User: What surface does this 66-residue minibinder cover on its target, a sigma-70 family RNA polymerase sigma factor from Bacillales?

Target: MLDIYERHYEAIYQYILFLTTNPAIVDDFVQETFIRFYHTKQIQNEKVLLIRIARNLVYDHFRRKRLLKWLPLAKIDYKDEAPLPEELLLRSQEVQELYKALAKIKMNYREVIVLRSIEELSVKEVAHYLELSEVQVKNYTAQGLKVLRNIIGREADV

Starting binder: MSLSDSLFSKIMVVALVMFLLMVYNEFIEKGMDPETFKRSLERKFKGFTPEQVKKALKRFEKIISD

Structure prediction before any mutation:
Amino acid sequence: MLDIYERHYEAIYQYILFLTTNPAIVDDFVQETFIRFYHTKQIQNEKVLLIRIARNLVYDHFRRKRLLKWLPLAKIDYKDEAPLPEELLLRSQEVQELYKALAKIKMNYREVIVLRSIEELSVKEVAHYLELSEVQVKNYTAQGLKVLRNIIGREADV
Amino acid sequence: MSLSDSLFSKIMVVALVMFLLMVYNEFIEKGMDPETFKRSLERKFKGFTPEQVKKALKRFEKIISD
Repeated sequence: MLDIYERHYEAIYQYILFLTTNPAIVDDFVQETFIRFYHTKQIQNEKVLLIRIARNLVYDHFRRKRLLKWLPLAKIDYKDEAPLPEELLLRSQEVQELYKALAKIKMNYREVIVLRSIEELSVKEVAHYLELSEVQVKNYTAQGLKVLRNIIGREADV
Repeated sequence: MSLSDSLFSKIMVVALVMFLLMVYNEFIEKGMDPETFKRSLERKFKGFTPEQVKKALKRFEKIISD
């Protein structure tokens, strides 16, 4: 039980951090993710379940914000101006720009890119985690990276 | 809100992987020559430690071989 937390804590933290771009809520979401995991009775793959629980918590959070503003979920194009992580703000201009750009892209692009980047996940594994086709994962990755590149700007010396 | 040094370094590695993927995606789309591609990747290493670069390149190479 503690062993599962220690094995996966950092991956789940990074996933939630990059998906929400909001460090203020990450600790609470990580804690709730593991609480729900430990209450699950039939676990076939612990990492898949942890990622799905974390994803659902993040989506429910943003869905509740949209309901308060009376917006249909089918039209959610999440381009929120999330606060930057305080430590990253002070440490790296390049990472700061990445966080700002991630906050401006659609959630379906963001989650695919984040998952592939954190754990060396294959197209097949990401497709399994997110219940997407492999074609969708490839297309979302390519389209999301193109949008990020356009937001950050052309290839300039940094 | 201080992160542990270990977790912070892993966050930096993930960020660098995303930057490398952006350059690679552009290379595939535009057919950029190998030397321009290499220099474009190397520009992304600025602001990262050698250990972070080593880890990010290993992960990046695995991702693109998929």

Model: It covers a mostly helical surface with a nonpolar center, including target Phe18, Leu98 and Leu145, and charged edges, including Glu10, Lys146 and Arg149. The binder's first helix lies along it, while its third helix and tail reach target Arg116 and Glu120. Every structure and effect described here is computed rather than measured.

User: Is the S6D/R43V mutant expected to bind less well than the starting baseline?

Model: No, comparable binding is expected, so the baseline stays. In the first helix, binder Ser6 only grazes target Glu10, and aspartate puts a like charge beside it. Position 43, in the second helix, has no lasting contact either way. A new salt bridge from binder Asp5 to target Arg91 may offset the repulsion.

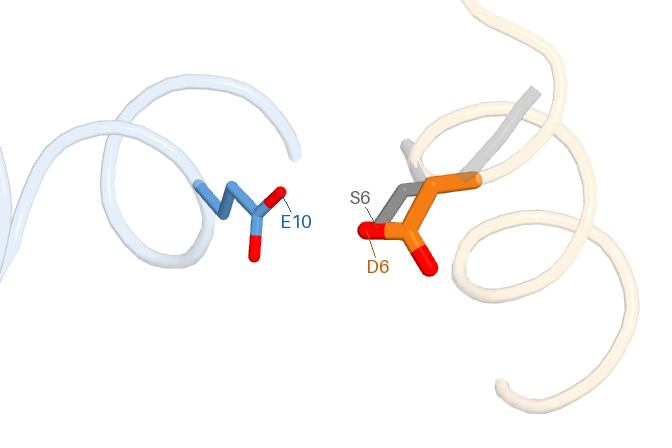
S6D beside target Glu10, with the old side chain gray, the new one orange and target residues blue. In every panel, a dashed line is a polar contact in that particular model; the discussion ignores those that don't recur across predictions.

User: What happens when the binder carries K10T/V14E/E29R/R43N?

Model: Predicted binding deteriorates sharply, and no reliable bound arrangement emerges. In the baseline, binder Lys10 and Glu29 pair with target Glu10 and Lys146, and binder Val14 rests against target Phe18, Ser117 and Ile118. Burying a charge at position 14 is a plausible cause, but it is not isolated.

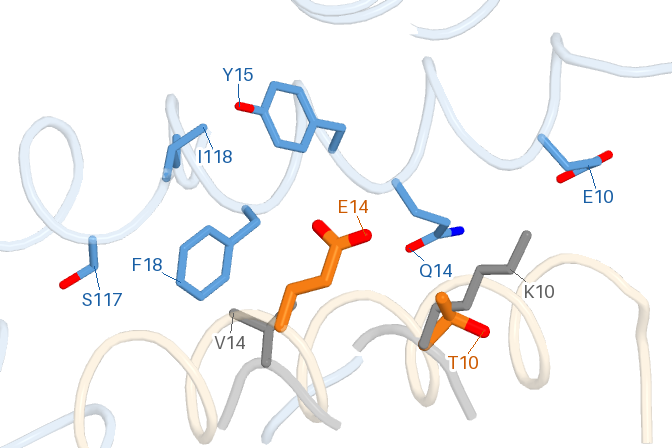
V14E and K10T with target Glu10, Phe18, Ser117 and Ile118.

User: Would the K10R/E29K mutant be predicted to bind less well than the baseline?

Model: Yes, it is predicted to bind far less well. Binder Arg10 keeps the salt bridge to target Glu10, but binder Lys29 loses the one to target Lys146, and binder Asn25 loses its hydrogen bond to the backbone of target Ala142. A positive charge near this basic patch may disturb the end of the helix.

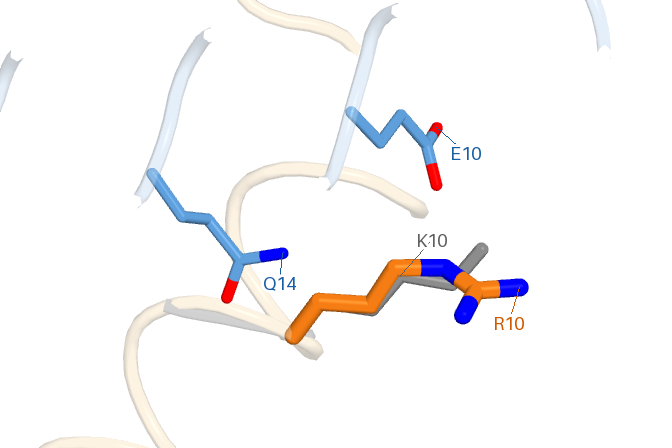
K10R with target Glu10 and Gln14.

User: Is predicted binding preserved, improved, or reduced following L21T?

Model: Greatly reduced in the prediction, which cannot place the binder with confidence. Binder Leu21, in the first helix, normally leans on target Leu145. Threonine is shorter, more polar and less suited to helices, so it probably fills this spot poorly.

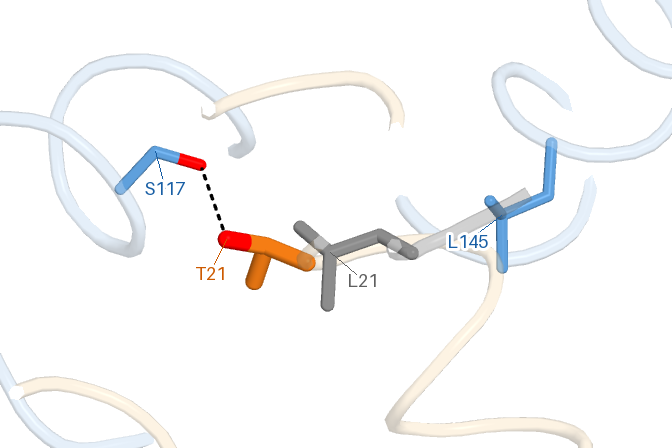
L21T with target Ser117 and Leu145.

User: Assume V14T is introduced. Is binding predicted to drop?

Model: No, it's predicted to rise, and this mutant becomes the baseline. Threonine has nearly the shape of valine and keeps the contacts with target Phe18, Ser117 and Ile118. It also forms a hydrogen bond to target Gln14, which likely explains the gain.

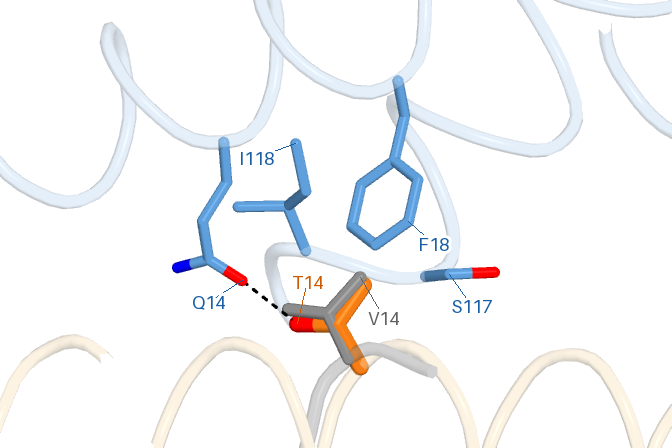
V14T with target Gln14, Phe18, Ser117 and Ile118.

User: Is weaker binding expected from M18L?

Model: Yes, much weaker binding is expected. From the middle of the first helix, binder Met18 reaches target Phe18, Leu98, Ile113, Val114 and Ser117. Leucine loses target Phe18 and Val114, suggesting that this pocket needs methionine's reach and flexibility as well as its nonpolar character.

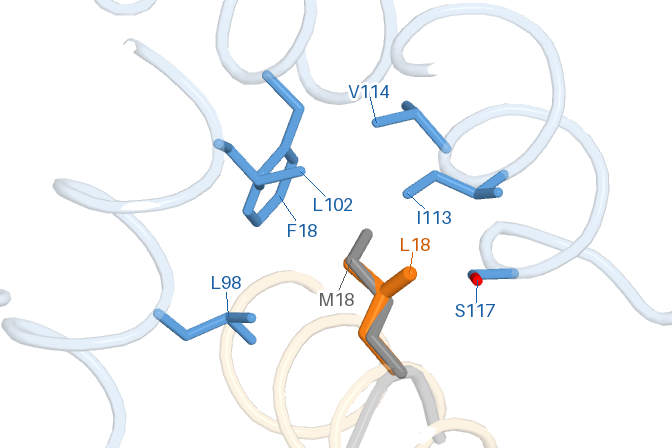
M18L with target Phe18, Leu98, Ile113, Val114 and Ser117.

User: What happens to modelled binding with I11V/L21A?

Model: It is expected to deteriorate greatly. Both substitutions shorten first-helix side chains. Binder Val11 loses target Tyr13, while binder Ala21 still touches target Leu145. Farther along, binder Asn25 and Glu29 lose their bonds to target Ala142 and Lys146. The helix may sit differently, though neither substitution can be blamed alone.

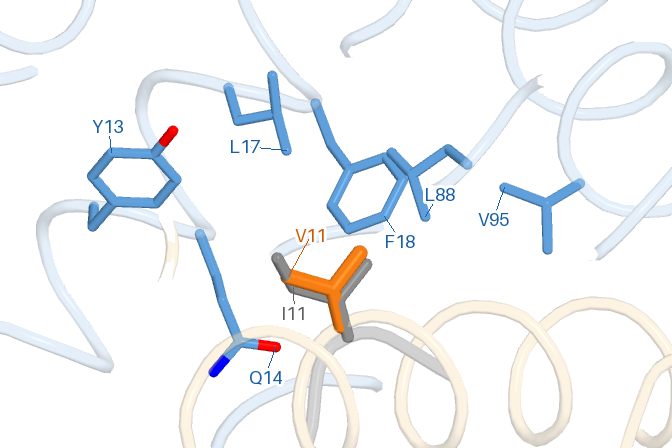
I11V with target Tyr13, Gln14, Leu17 and Phe18.

User: Would the L21F mutant be expected to bind less well than the baseline?

Model: Yes, it is predicted to bind far less well. The ring keeps target Leu145 and adds target Arg116, but binder Met22 and Asn25 come away from that leucine, and Asn25 loses its backbone partner. The extra bulk appears to prop its neighbors off the surface.

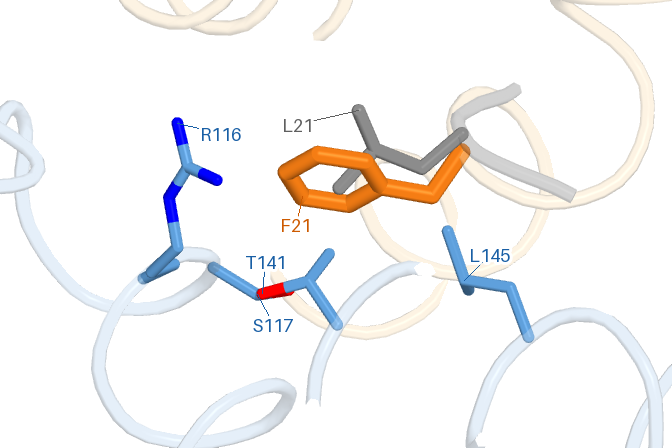
L21F with target Arg116, Ser117, Thr141 and Leu145.

User: Is computed binding preserved, improved, or reduced following K62Y?

Model: Preserved, according to the prediction, and the baseline keeps its lysine. In the third helix, binder Lys62 forms a salt bridge with target Glu120. Tyrosine retains the contact without the charge, so that bridge seems dispensable.

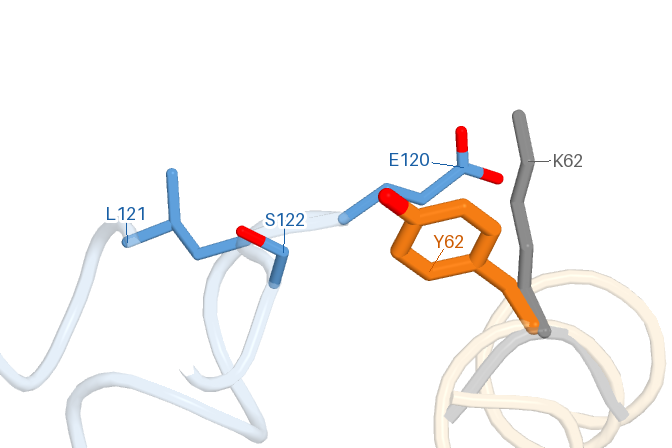
K62Y with target Glu120, Leu121 and Ser122.

User: Assume S2T/E26V is introduced. Is binding predicted to drop?

Model: Yes, it's predicted to drop. Binder position 2, in the opening loop, gives up a faint contact with target Glu87. In the first helix, valine removes binder Glu26's salt bridges to target Arg149 and Arg154, and binder Met22 and Asn25 also lose contacts. This wider loosening may be the cause, though the substitutions are not separated.

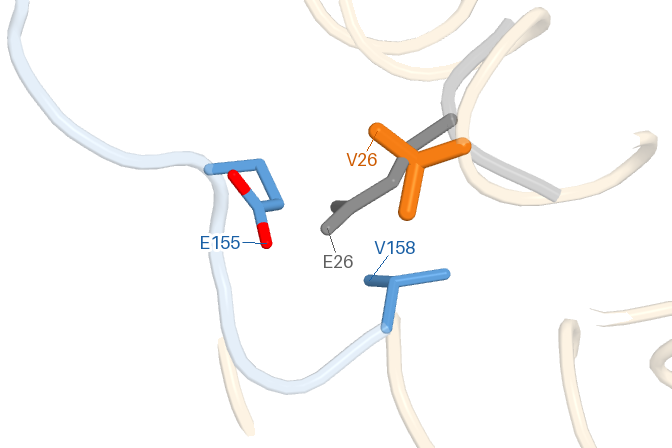
E26V with target Glu155 and Val158, the old binder overlaid on the new pose.

User: Is the M22I/S40K mutant expected to bind less well?

Model: No, better binding is expected, and both substitutions join the baseline. In the first helix, binder Ile22 keeps target Leu148 and Arg149 but gives up Leu145 and Ile152. Binder position 40, in the second helix, stays off the interface. Target Arg149 trades its salt bridge with binder Glu26 for one with Glu29 and a hydrogen bond with Asn25. That rearrangement may help, but the credit belongs to the pair.

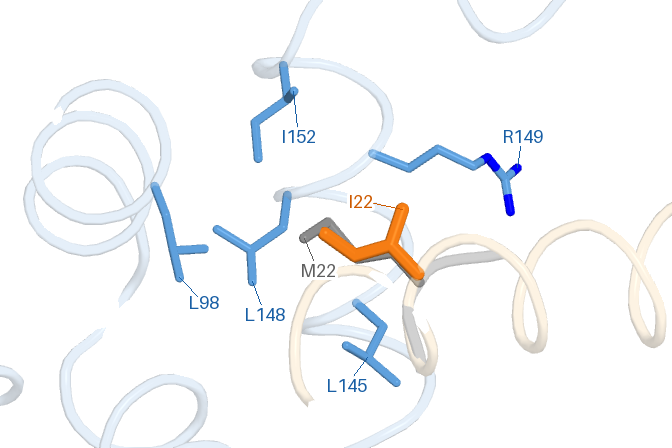
M22I with target Leu145, Leu148, Arg149 and Ile152.

User: What happens when the binder carries M1S?

Model: Predicted binding stays about level, and the baseline is unchanged. Neither side chain holds on to the target from this tip of the binder.

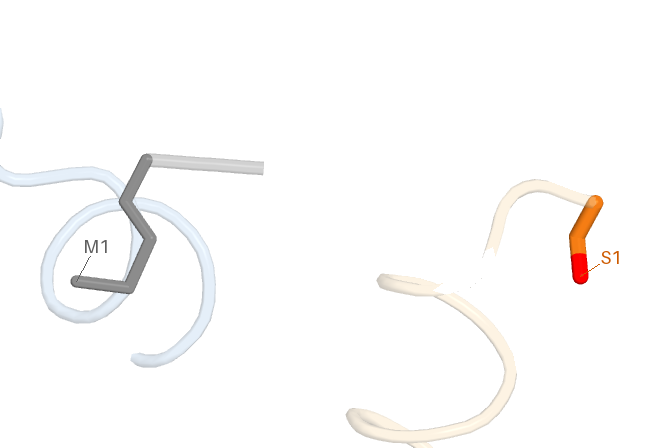
M1S, with the old binder overlaid on the new pose and no target residue near enough to draw.

User: Would the M1F/L3E/L7P/E26N mutant be predicted to bind less well?

Model: Yes, its computed binding is far weaker. Glutamate removes binder Leu3's contacts with target Tyr13 and Leu88. Binder Leu7 lies against target Glu10 and Tyr13, whereas proline only brushes Glu10 and may distort the helix. Binder Phe1 makes no lasting contact, and Asn26 still meets target Arg149, though binder Asn25 loses its bond to target Ala142. Positions 3 and 7 are the likeliest sources of the drop.

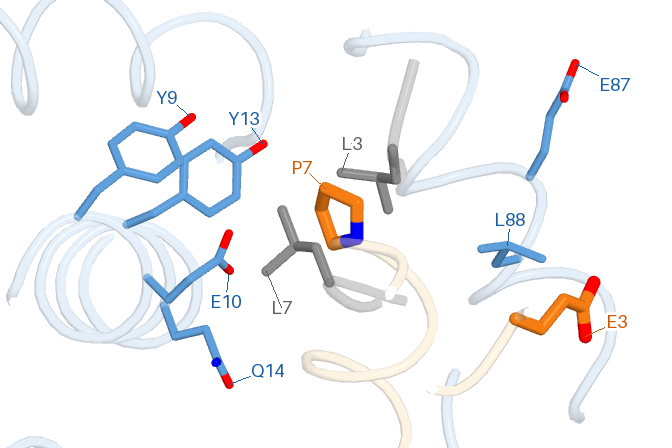
L7P and L3E with target Glu10, Tyr13 and Leu88.

User: Is predicted binding preserved, improved, or reduced following F8W/I11E/K40W/R43Q?

Model: Reduced, as modelled. Binder Trp8 meets target Arg91 as phenylalanine does, and binder positions 40 and 43 remain out of contact. Binder Glu11 loses target Tyr13 but gains a salt bridge to target Arg91 and a hydrogen bond to Tyr99. These may not repay the cost of placing a charge against target Leu17 and Phe18, although the other substitutions could contribute.

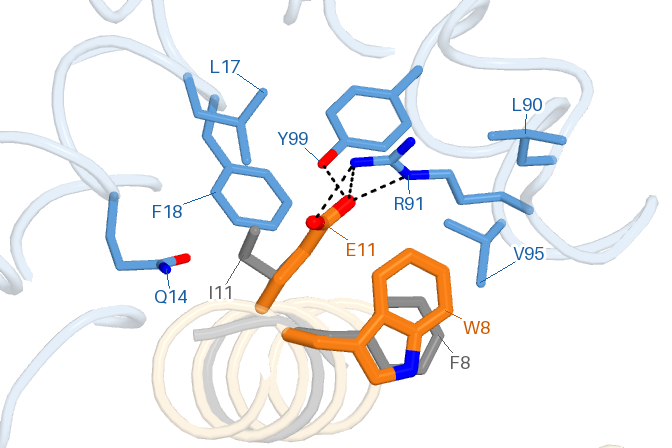
I11E and F8W with target Leu17, Phe18, Arg91 and Tyr99.

User: Assume M1S/L3I/A15L/F19L is introduced. Is binding predicted to drop?

Model: No, it's predicted to rise, and all four enter the baseline. In the first helix, binder Ala15 hardly reaches the target, while leucine meets target Phe18, Leu88 and Leu98. Binder Leu19 keeps target Glu94 and Leu98. Binder Ile3 keeps target Tyr13 and swaps Leu88 for Glu87, adding a backbone hydrogen bond, and binder Ser1 skims target Asp27. Filling the space at position 15 is a plausible but unisolated explanation, and binder Ile11 meanwhile loses target Leu17 and Phe18.

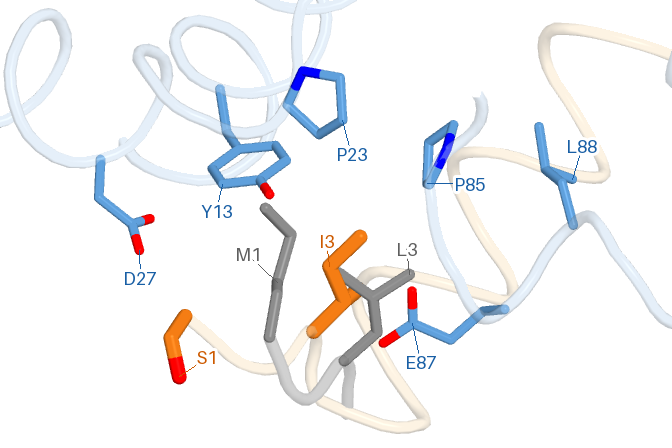
L3I and M1S with target Tyr13, Asp27, Glu87 and Leu88.

User: Is weaker binding expected from E29Y?

Model: No, comparable binding is expected, and the baseline keeps Glu29. Tyrosine gives up the salt bridges to target Lys146 and Arg149 and rests on target Ala142. Either that contact compensates or the bridges contribute little.

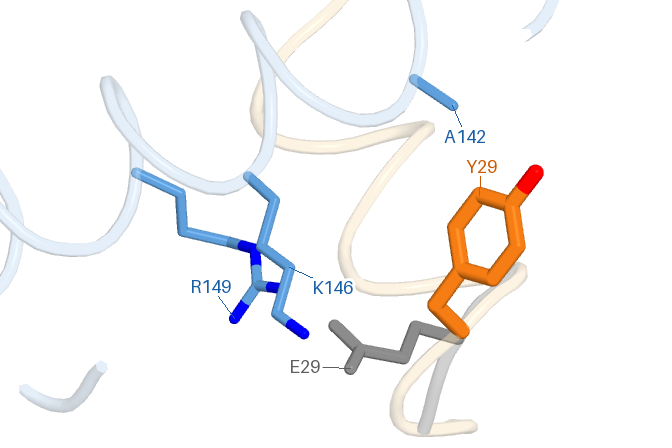
E29Y with target Ala142, Lys146 and Arg149.

User: Which design is best overall?

Model: The one carrying M1S/L3I/V14T/A15L/F19L/M22I/S40K. It is predicted to bind far better than the start, with a confidently modelled interface.

Final binder: SSISDSLFSKIMVTLLVMLLLIVYNEFIEKGMDPETFKRKLERKFKGFTPEQVKKALKRFEKIISD

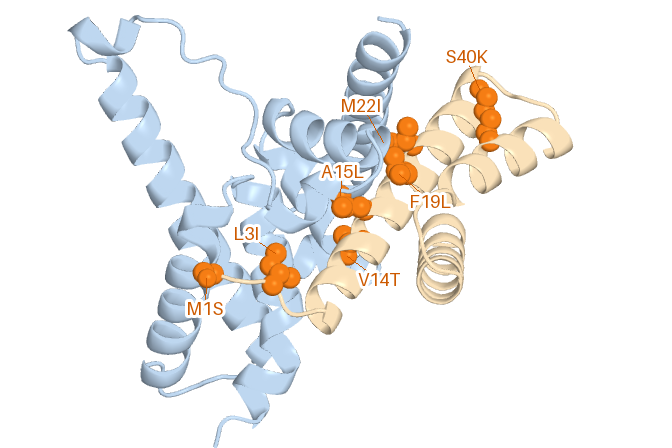
The final complex, with the target pale blue, the binder pale orange and side chains that differ from the start as orange spheres.

User: What does this target want from a binder?

Model: The predictions favor a helix that fits the nonpolar center closely. That means flexible Met18 and medium-sized Leu21 on the binder, with Thr14 combining a snug fit and a hydrogen bond to target Gln14. Binder Leu15, Leu19 and Ile22 extend this face, and Ile3, Leu7 and Ile11 cover target Tyr13, though the evidence for these comes from combined substitutions.

At the edge, the favored designs keep binder Asn25 bonded to the backbone of target Ala142, a link whose loss repeatedly accompanies weaker predicted binding. Binder Arg59, Ile63 and Asp66 hold the target stretch from Arg116 to Val123 but are untested. Salt bridges at binder positions 29 and 62 appear replaceable.

The predictions argue against leucine at binder position 18 and against shrinking or enlarging Leu21. Less certainly, they disfavor acidic residues at binder positions 3, 11 and 14, proline at 7, valine at 26 and positive charge at 29.